Fitting a helical minibinder to a TRAM domain-containing protein

This site poses a problem of mixed chemistry. The target, a TRAM domain-containing protein from metagenomes (possibly one domain of it), presents helices rich in leucine, isoleucine and valine, bordered by charged side chains and an acidic loop. A binder has to cover the greasy surface without stranding the polar groups around it.

Target sequence: MGELQKLFLGEKLTVRVLPGRGGKPIGRLQDGRVILFDQDNPYWSILAPGQSVECHVKVMSENYIIVDPISEPEAAVIVHYPEEEDFPDIDMKPIIKDLEKMIKKVKGKNAEIVPRALLRIIQLEQLIIKILKRG

Starting binder, 86 residues in three helices: PSPAERKKAEVLRLYDAGDYAGSLQTMKDLLRVELRVARRVRRLERARAQGSPQIERELEAAQARARELKRIKDEALKGLMERAAQ

Folding the sequences together gives this model.
């Protein structure tokens, strides 16, 4: 659960529209979760990168939220946001999966796994630093 | 305190309470936030060539957030490592 930004169902928030995979309009929370727009919403077809739109939270999950625009998007500054970048030579998925398995084992209060899990956390940190340093 | 600072405190509180799984999950969530902000910094860096003042402002803000998250995450990780070594 992303506790860095508390959200409630129905809560209002202003979303900056960004290009997602395939050019699909998305947003981002300050905690990094992706914001998806409800495709049945009347404003869906006019959402474009660079706009700002007021929304209500409709669905919440660990890795994303779904929002409903409640007003016409405000005019965009002419800015072309690139699609989200993939880093094919920086693959965190196996390390994250391994860490998740270790966390499940710790639920039995098996503290001996904690140092091993910390090693995986350090490995993830090193990969995050690598991302930040790429030109 | 910021949301990230509250998450750091939660990592340490859960560990001290013996909830190691909760502590590690919270630490993982903090790393996920740091990763997402790092990706945003990279996305904005790629857009920098457009010469847009909006992109420069957003990049500066994202870089500042990345530095703050790194500081908070480093403190949480240090605290957790110290506890685990005891």
């Amino acid at each position: 659960m992303g506790e860095l930004q508390k959200l409630f169902l129905g809560e209002k928030l202003t979303v900056r529209v960004l290009p997602g995979r395939g050019g699909k309009p998305i947003g981002r929370l300050q905690d990094g979760r992706v914001i998806l727009f409800d495709q049945d919403n009347p404003y869906w077809s006019i959402l474009a990168p660079g706009q700002s739109v007021e929304c209500h939270v409709k669905v919440m999950s660990e890795n994303y939220i779904i929002v409903d625009p409640i007003s016409e998007p405000e005019a965009a500054v002419i800015v072309h946001y690139p699609e989200e970048e993939d880093f094919p030579d920086i693959d965190m998925k196996p390390i994250i999966k391994d860490l998740e398995k270790m966390i499940k084992k710790v639920k039995g209060k098996n503290a001996e796994i904690v140092p091993r899990a910390l090693l995986r956390i350090i490995q993830l940190e090193q990969l995050i630093i690598k991302i930040l340093k790429r030109g | 305190p910021s949301p990230a600072e509250r998450k750091k405190a939660e990592v340490l509180r859960l560990y001290d309470a013996g909830d190691y799984a909760g502590s590690l999950q919270t630490m993982k969530d903090l790393l996920r936030v740091e990763l997402r902000v790092a990706r945003r910094v990279r996305r904005l860096e790629r857009a920098r060539a457009q010469g847009s003042p909006q992109i420069e402002r957003e990049l500066e803000a994202a870089q500042a957030r990345a530095r703050e998250l790194k500081r908070i995450k480093d403190e949480a990780l240090k605290g957790l490592m110290e506890r685990a070594a005891q």

Every structure and every effect on binding here is a computer prediction, and none is measured. Each trial mutates the binder and is compared with the reference, the best design so far.

Trial 1. Would you expect Y20->N, in helix 2, to loosen the binder's hold on the target?

Result: Yes, the predicted hold loosens. Y20 lies against the target's A111 and V114, whereas asparagine meets V106 and V114. A small polar amide probably makes a poor cover for this nonpolar patch. The starting design remains the reference.

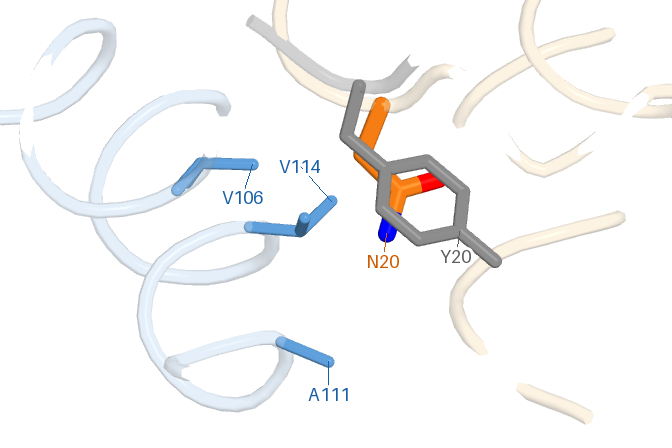
Y20->N beside the target's V106, A111 and V114, with the old side chain in gray, the new in orange and target residues in blue. The close-ups each come from a single predicted structure, whose polar contacts are dashed; the text counts only contacts that most of the models share.

Trial 2. If R43->V is introduced in helix 2, does binding go down?

Result: No, predicted binding goes up. R43 hydrogen bonds to the backbone of the target's P19 and P82, but also sits near the like-charged R28 of the target. Valine gives up those bonds and rests against P82 and E84, while the binder's R39 gains contact with E84 and the E85 backbone. Relief of charge repulsion may explain the gain. V43 enters the reference.

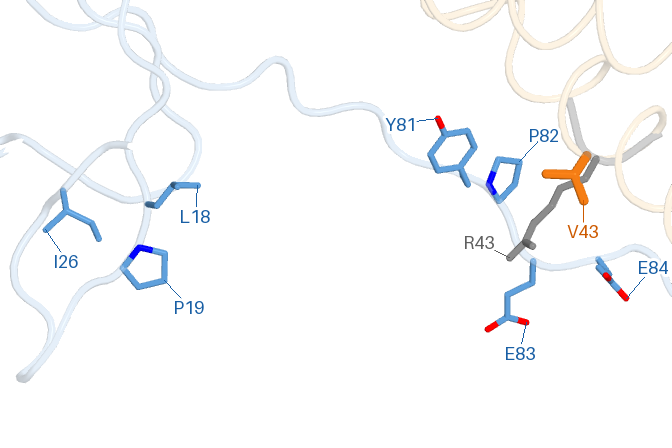
R43->V with the target's P19, Y81, P82, E83 and E84.

Trial 3. Do M27->V and A38->M, together in helix 2, improve binding, or are they a liability?

Result: They are a severe predicted liability. In the reference, M27 touches the target's I121 and A38 touches L132, but the variant cannot be placed reliably. Valine might reach too little or methionine might crowd its neighbor; the pair does not tell us which, if either. Both are dropped.

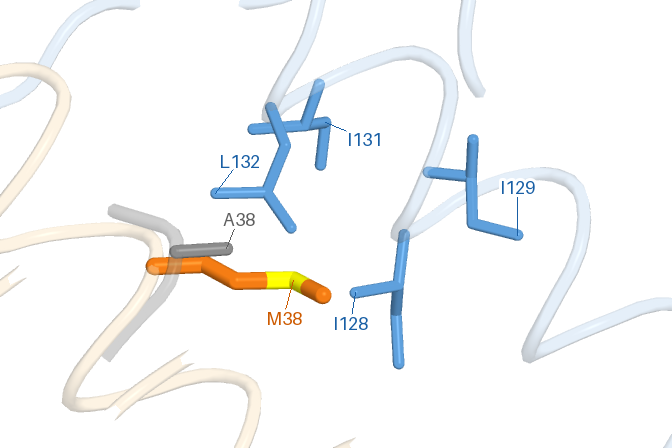
A38->M near the target's I128, I129, I131 and L132, with the variant overlaid on the earlier pose.

Trial 4. Would you expect E58->L, in helix 3, to weaken the hold?

Result: Yes, the modelled hold is far weaker. E58 lies against the target's Y81 and hydrogen bonds to it, while leucine only grazes the target's A48. The binder's Q54 also loses its bond to Y81, and R42 its salt bridge to E85. Leucine cannot bond to a tyrosine hydroxyl, which may leave this loop poorly anchored. E58 stays.

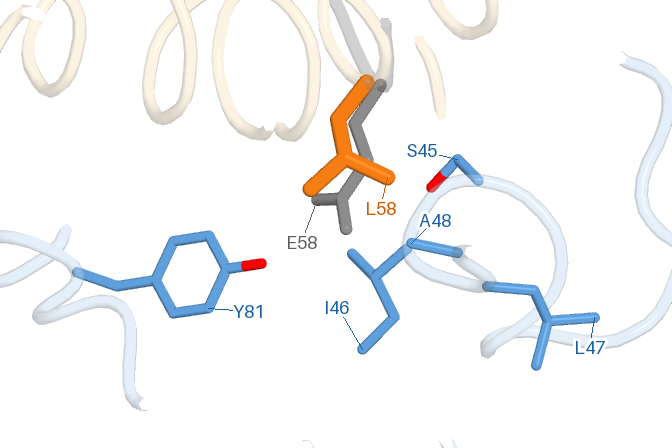
E58->L with the target's A48 and Y81, the old binder superimposed on the new pose.

Trial 5. With Y15->M in helix 1, does binding drop?

Result: Yes, computed binding drops sharply. Y15 rests on the target's V114, which methionine hardly reaches, and the binder's R39 loses its bond to the target's E85 backbone. A broad, rigid ring seems to cover this spot better than a flexible chain. Y15 is kept.

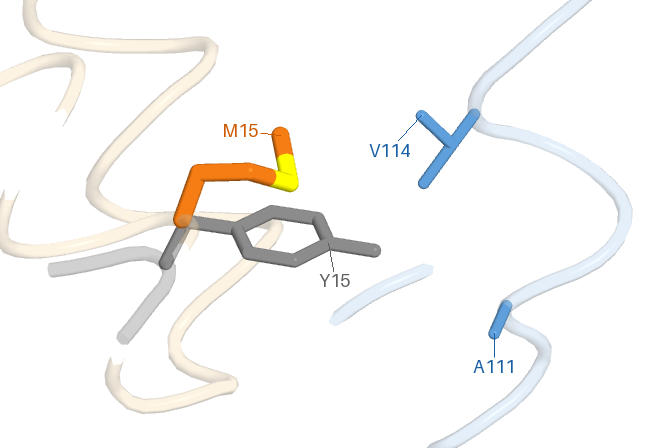
Y15->M beside the target's A111 and V114.

Trial 6. Does A17->S, in helix 1, help binding or hinder it?

Result: Neither; it is predicted to be about neutral. Neither alanine nor serine has a lasting contact with the target, so the added hydroxyl probably has little to act on. The bond from the binder's R39 to the target's E85 backbone disappears here too, suggesting that it matters little. The reference is unchanged.

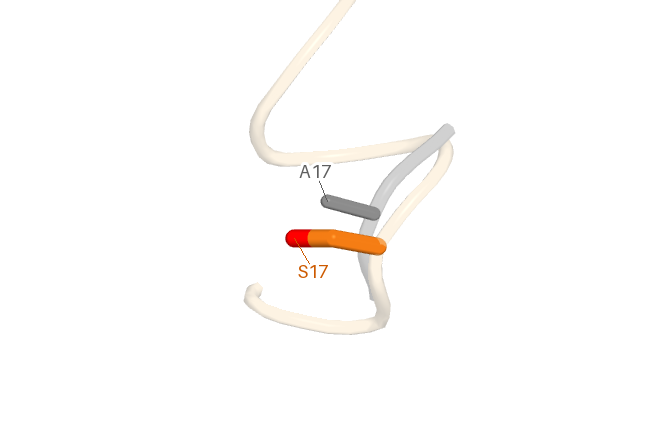
A17->S, with no target residue near enough to show.

Trial 7. Would you expect Q54->F, in helix 3, to loosen the hold?

Result: Yes, the predicted hold loosens greatly. Q54 touches the target's V79 and hydrogen bonds to Y81, whereas phenylalanine merely brushes V77. The binder's L44, R42 and R46 also lose links to the target's Y81, E85 and E83, respectively. As at position 58, a polar partner for Y81 appears more useful than nonpolar bulk. Q54 stays.

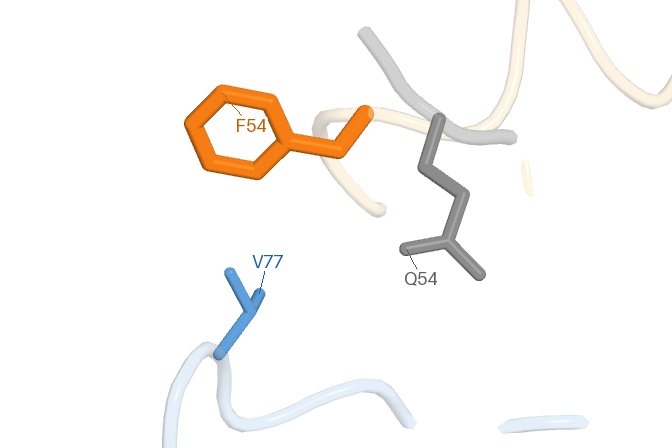
Q54->F near the target's V77, the old binder superimposed on the new pose.

Trial 8. If R39->P goes into the middle of helix 2, does binding go down?

Result: Yes, predicted binding falls steeply. R39 lies along the target's E84 and bonds to the E85 backbone; with proline, no dependable complex emerges. Proline removes a positive charge beside an acidic loop and lacks the backbone NH that a helix needs, so it may distort the main binding helix. R39 is retained.

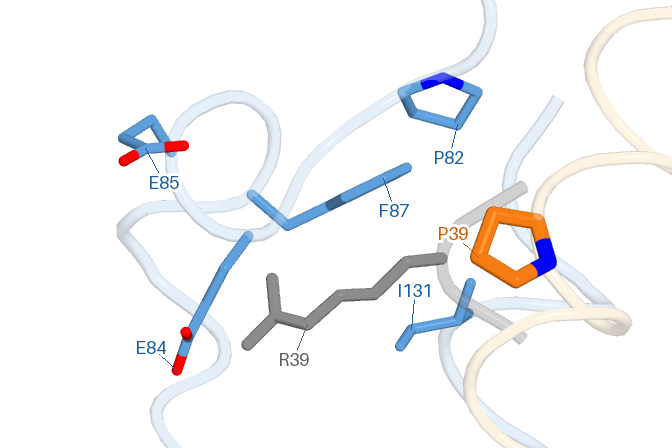
R39->P with the target's P82, E84, E85, F87 and I131.

Trial 9. Are M27->L and E34->M, both in helix 2, an improvement or a liability?

Result: Together they improve predicted binding. Leucine keeps the contact of M27 with the target's I121. Methionine keeps that of E34 with I128 and removes a negative charge near the target's E125. The binder's L31 gains contact with E125 and I128, and K70 forms a salt bridge with E125. Less repulsion and better nonpolar cover are plausible reasons, though neither mutation can be credited alone. Both join the reference.

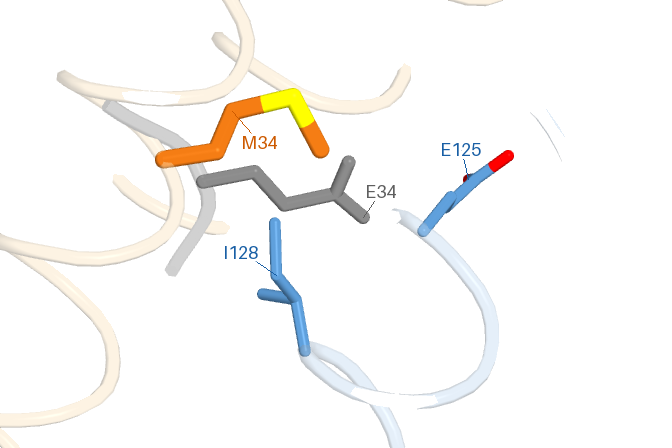
E34->M beside the target's E125 and I128.

Trial 10. Would you expect K70->H, in helix 3, to slacken the hold?

Result: No, the computed hold is about the same. The lysine's salt bridge to the target's E125 becomes a histidine hydrogen bond, and the ring also touches I129. The trade seems even, so a full positive charge may be optional here. The reference keeps K70.

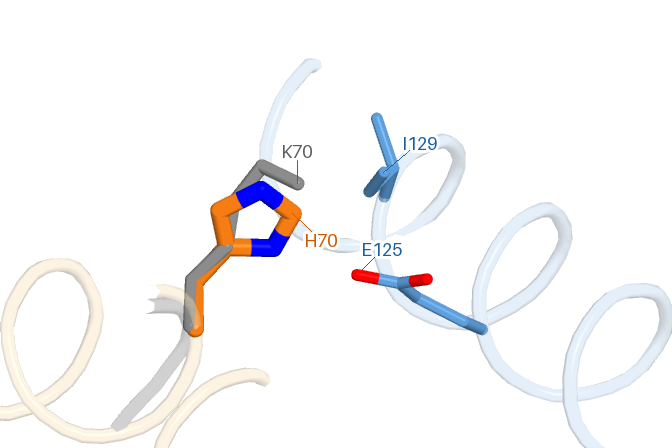
K70->H with the target's E125 and I129.

Trial 11. With R42->H in helix 2, does binding decline?

Result: No, predicted binding holds roughly steady. R42 forms a salt bridge with the target's E85, touches I131 and R134, and bonds to the R134 backbone. Histidine hydrogen bonds to E85 and lies against F87 and R134. Keeping a polar link to E85 may be enough in this setting. R42 remains.

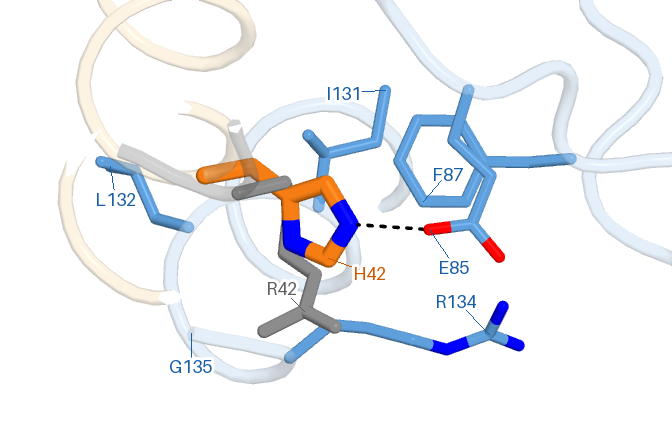
R42->H among the target's E85, F87, I131 and R134.

Trial 12. Does A21->L, in helix 2, improve binding, or is it a liability?

Result: It is a major predicted liability. A21 sits against the target's K107 in the reference, and the leucine variant has no trustworthy placement. The helices probably approach too closely here for a larger side chain, although no clash can be confirmed. A21 stays.

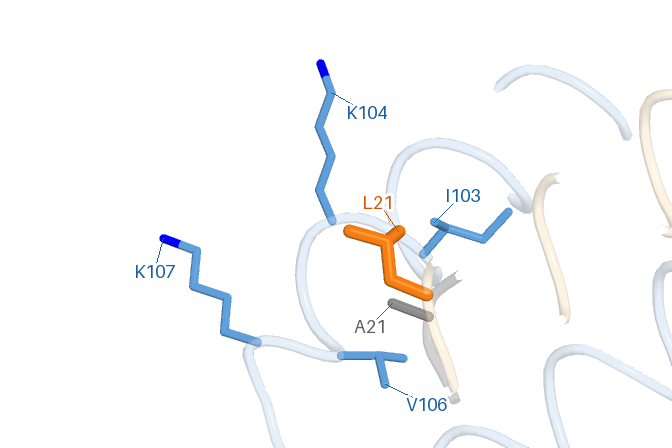
A21->L near the target's I103, K104, V106 and K107.

Trial 13. Would you expect K73->R, in helix 3, to loosen the hold?

Result: Yes, the predicted hold is far looser. K73 lies against the target's E125 and forms a salt bridge with it, but with arginine the binding geometry is uncertain. The charge is conserved, and the contacts do not explain so large a loss. K73 is kept.

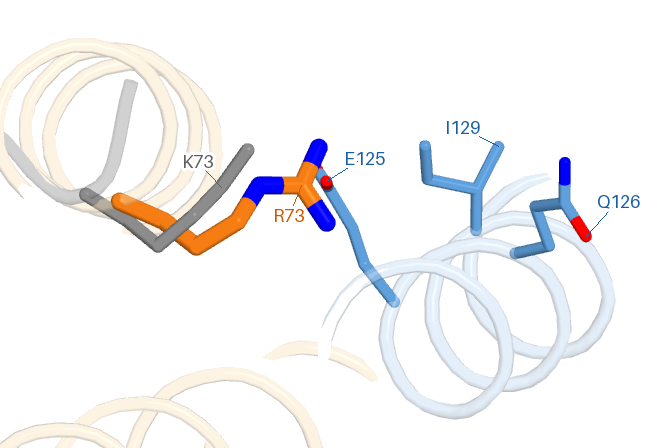
K73->R with the target's E125, Q126 and I129, the variant overlaid on the earlier pose.

Trial 14. If Y20->F is introduced in helix 2, does binding go down?

Result: No, modelled binding barely moves. Y20 now touches the target's V106, N110, A111 and V114; phenylalanine keeps these and adds K109. The tyrosine hydroxyl therefore seems dispensable. The reference does not change.

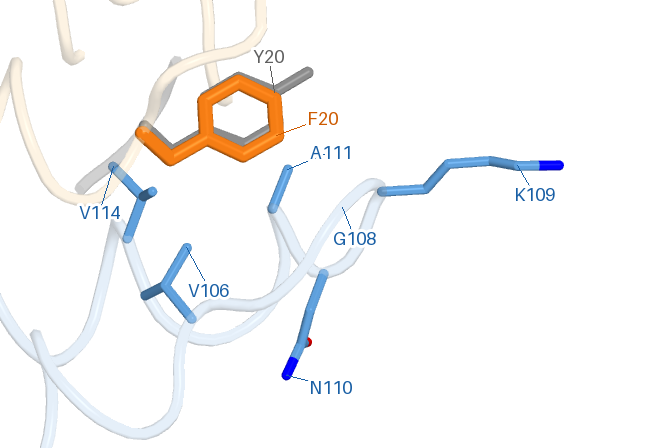
Y20->F with the target's V106, K109, N110, A111 and V114.

Trial 15. Does Y20->L, at the same position, help binding or hinder it?

Result: It helps, according to the prediction. Leucine keeps the target's V106, A111 and V114 and lets go of the polar N110. With asparagine worse and phenylalanine level, the patch appears to favor a nonpolar side chain, and a compact, branched one may fit better than a ring. L20 is carried forward.

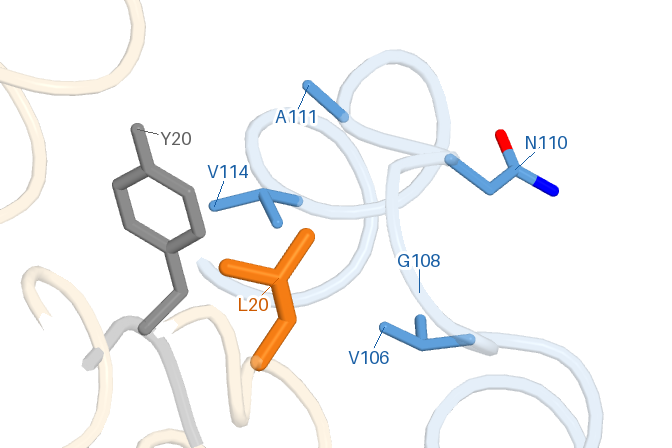
Y20->L beside the target's V106, N110, A111 and V114.

Trial 16. Would you expect K73->R to weaken the hold now that the reference carries L20?

Result: Yes, the computed hold is again far weaker. The reference pairs K73 with the target's E125, and the arginine variant again cannot be positioned with confidence. The repeat suggests a preference for lysine itself, perhaps for its slimmer tip. K73 stays.

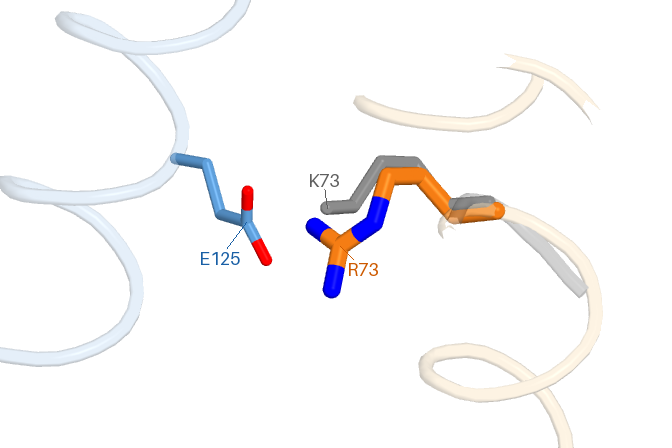
K73->R beside the target's E125, the variant overlaid on the earlier pose.

Trial 17. If R42->H in helix 2 is combined with M81->L in helix 3, does binding drop?

Result: Yes, predicted binding drops. Histidine now touches only the target's F87, giving up the arginine's links to E85, I131, L132 and R134, although the binder's R46 gains a salt bridge to E85. Leucine settles against the target's L118, which M81 only skims. Since R42->H alone is neutral on an earlier reference, the cause could be L81, the combination or the changed background. Neither mutation is kept.

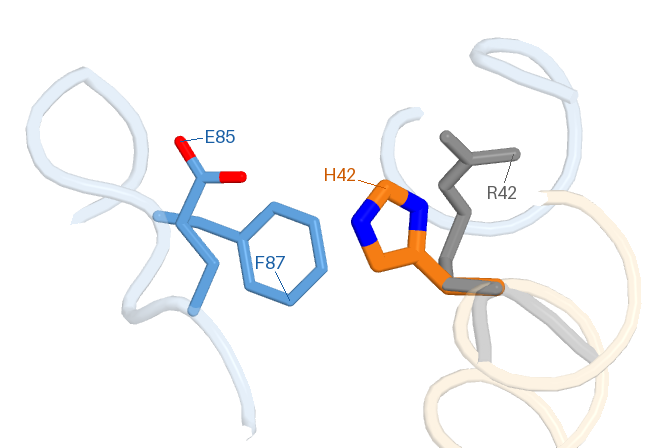
R42->H with the target's E85 and F87, the old binder superimposed on the new pose.

Trial 18. Is E58->G, in helix 3, an improvement or a liability?

Result: It is a large predicted liability. Glycine loses the glutamate's contact and hydrogen bond with the target's Y81, and the binder shifts. Its L44, V43 and R42 lose links to the target's Y81, E84 and E85, respectively. Glycine may also soften the helix, but what it shares with leucine is the missing bond to Y81, the likelier common cause. E58 stays.

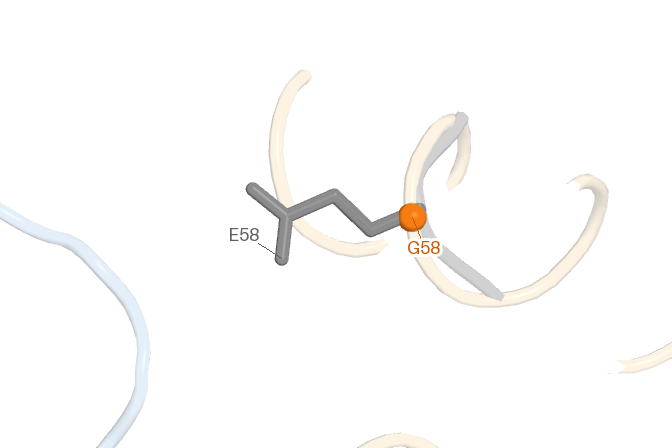
E58->G, the old binder superimposed on the new pose, with no target residue within range.

The best design overall carries Y20->L, M27->L, E34->M and R43->V. It is predicted to bind far better than the starting design, with a confidently modelled interface.

Final binder: PSPAERKKAEVLRLYDAGDLAGSLQTLKDLLRVMLRVARRVRVLERARAQGSPQIERELEAAQARARELKRIKDEALKGLMERAAQ

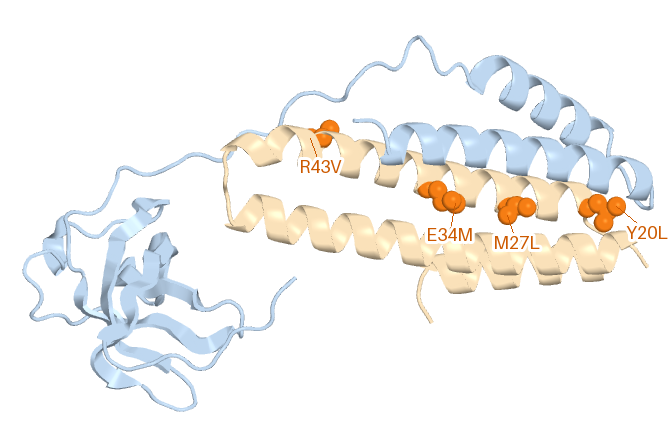
The whole final complex, with the target in pale blue, the binder in pale orange and the mutated side chains as orange spheres.

The predictions favor a nonpolar stripe along the target's helices. The binder's L20 and Y15 cover the patch around the target's V114, with leucine preferred at 20 and the ring at 15. Beyond the small A21, the binder's L24, L27, L31, M34, L35 and A38 follow the target's surface from I103 through I121 and I128 to L132.

Around that stripe, they favor specific polar partners. The binder's Q54 and E58 hydrogen bond to the target's Y81, K73 pairs with E125, and R39 and R42 pair with E84 and E85. Histidine is tolerated at 70 and, as a lone mutation, at 42. At 43, valine is preferred to arginine.

They argue against like charges facing the target's R28 and possibly E125, against removing the polar partners of Y81, and against asparagine at 20, methionine at 15, bulk at 21, proline at 39 and arginine at 73 in the binder.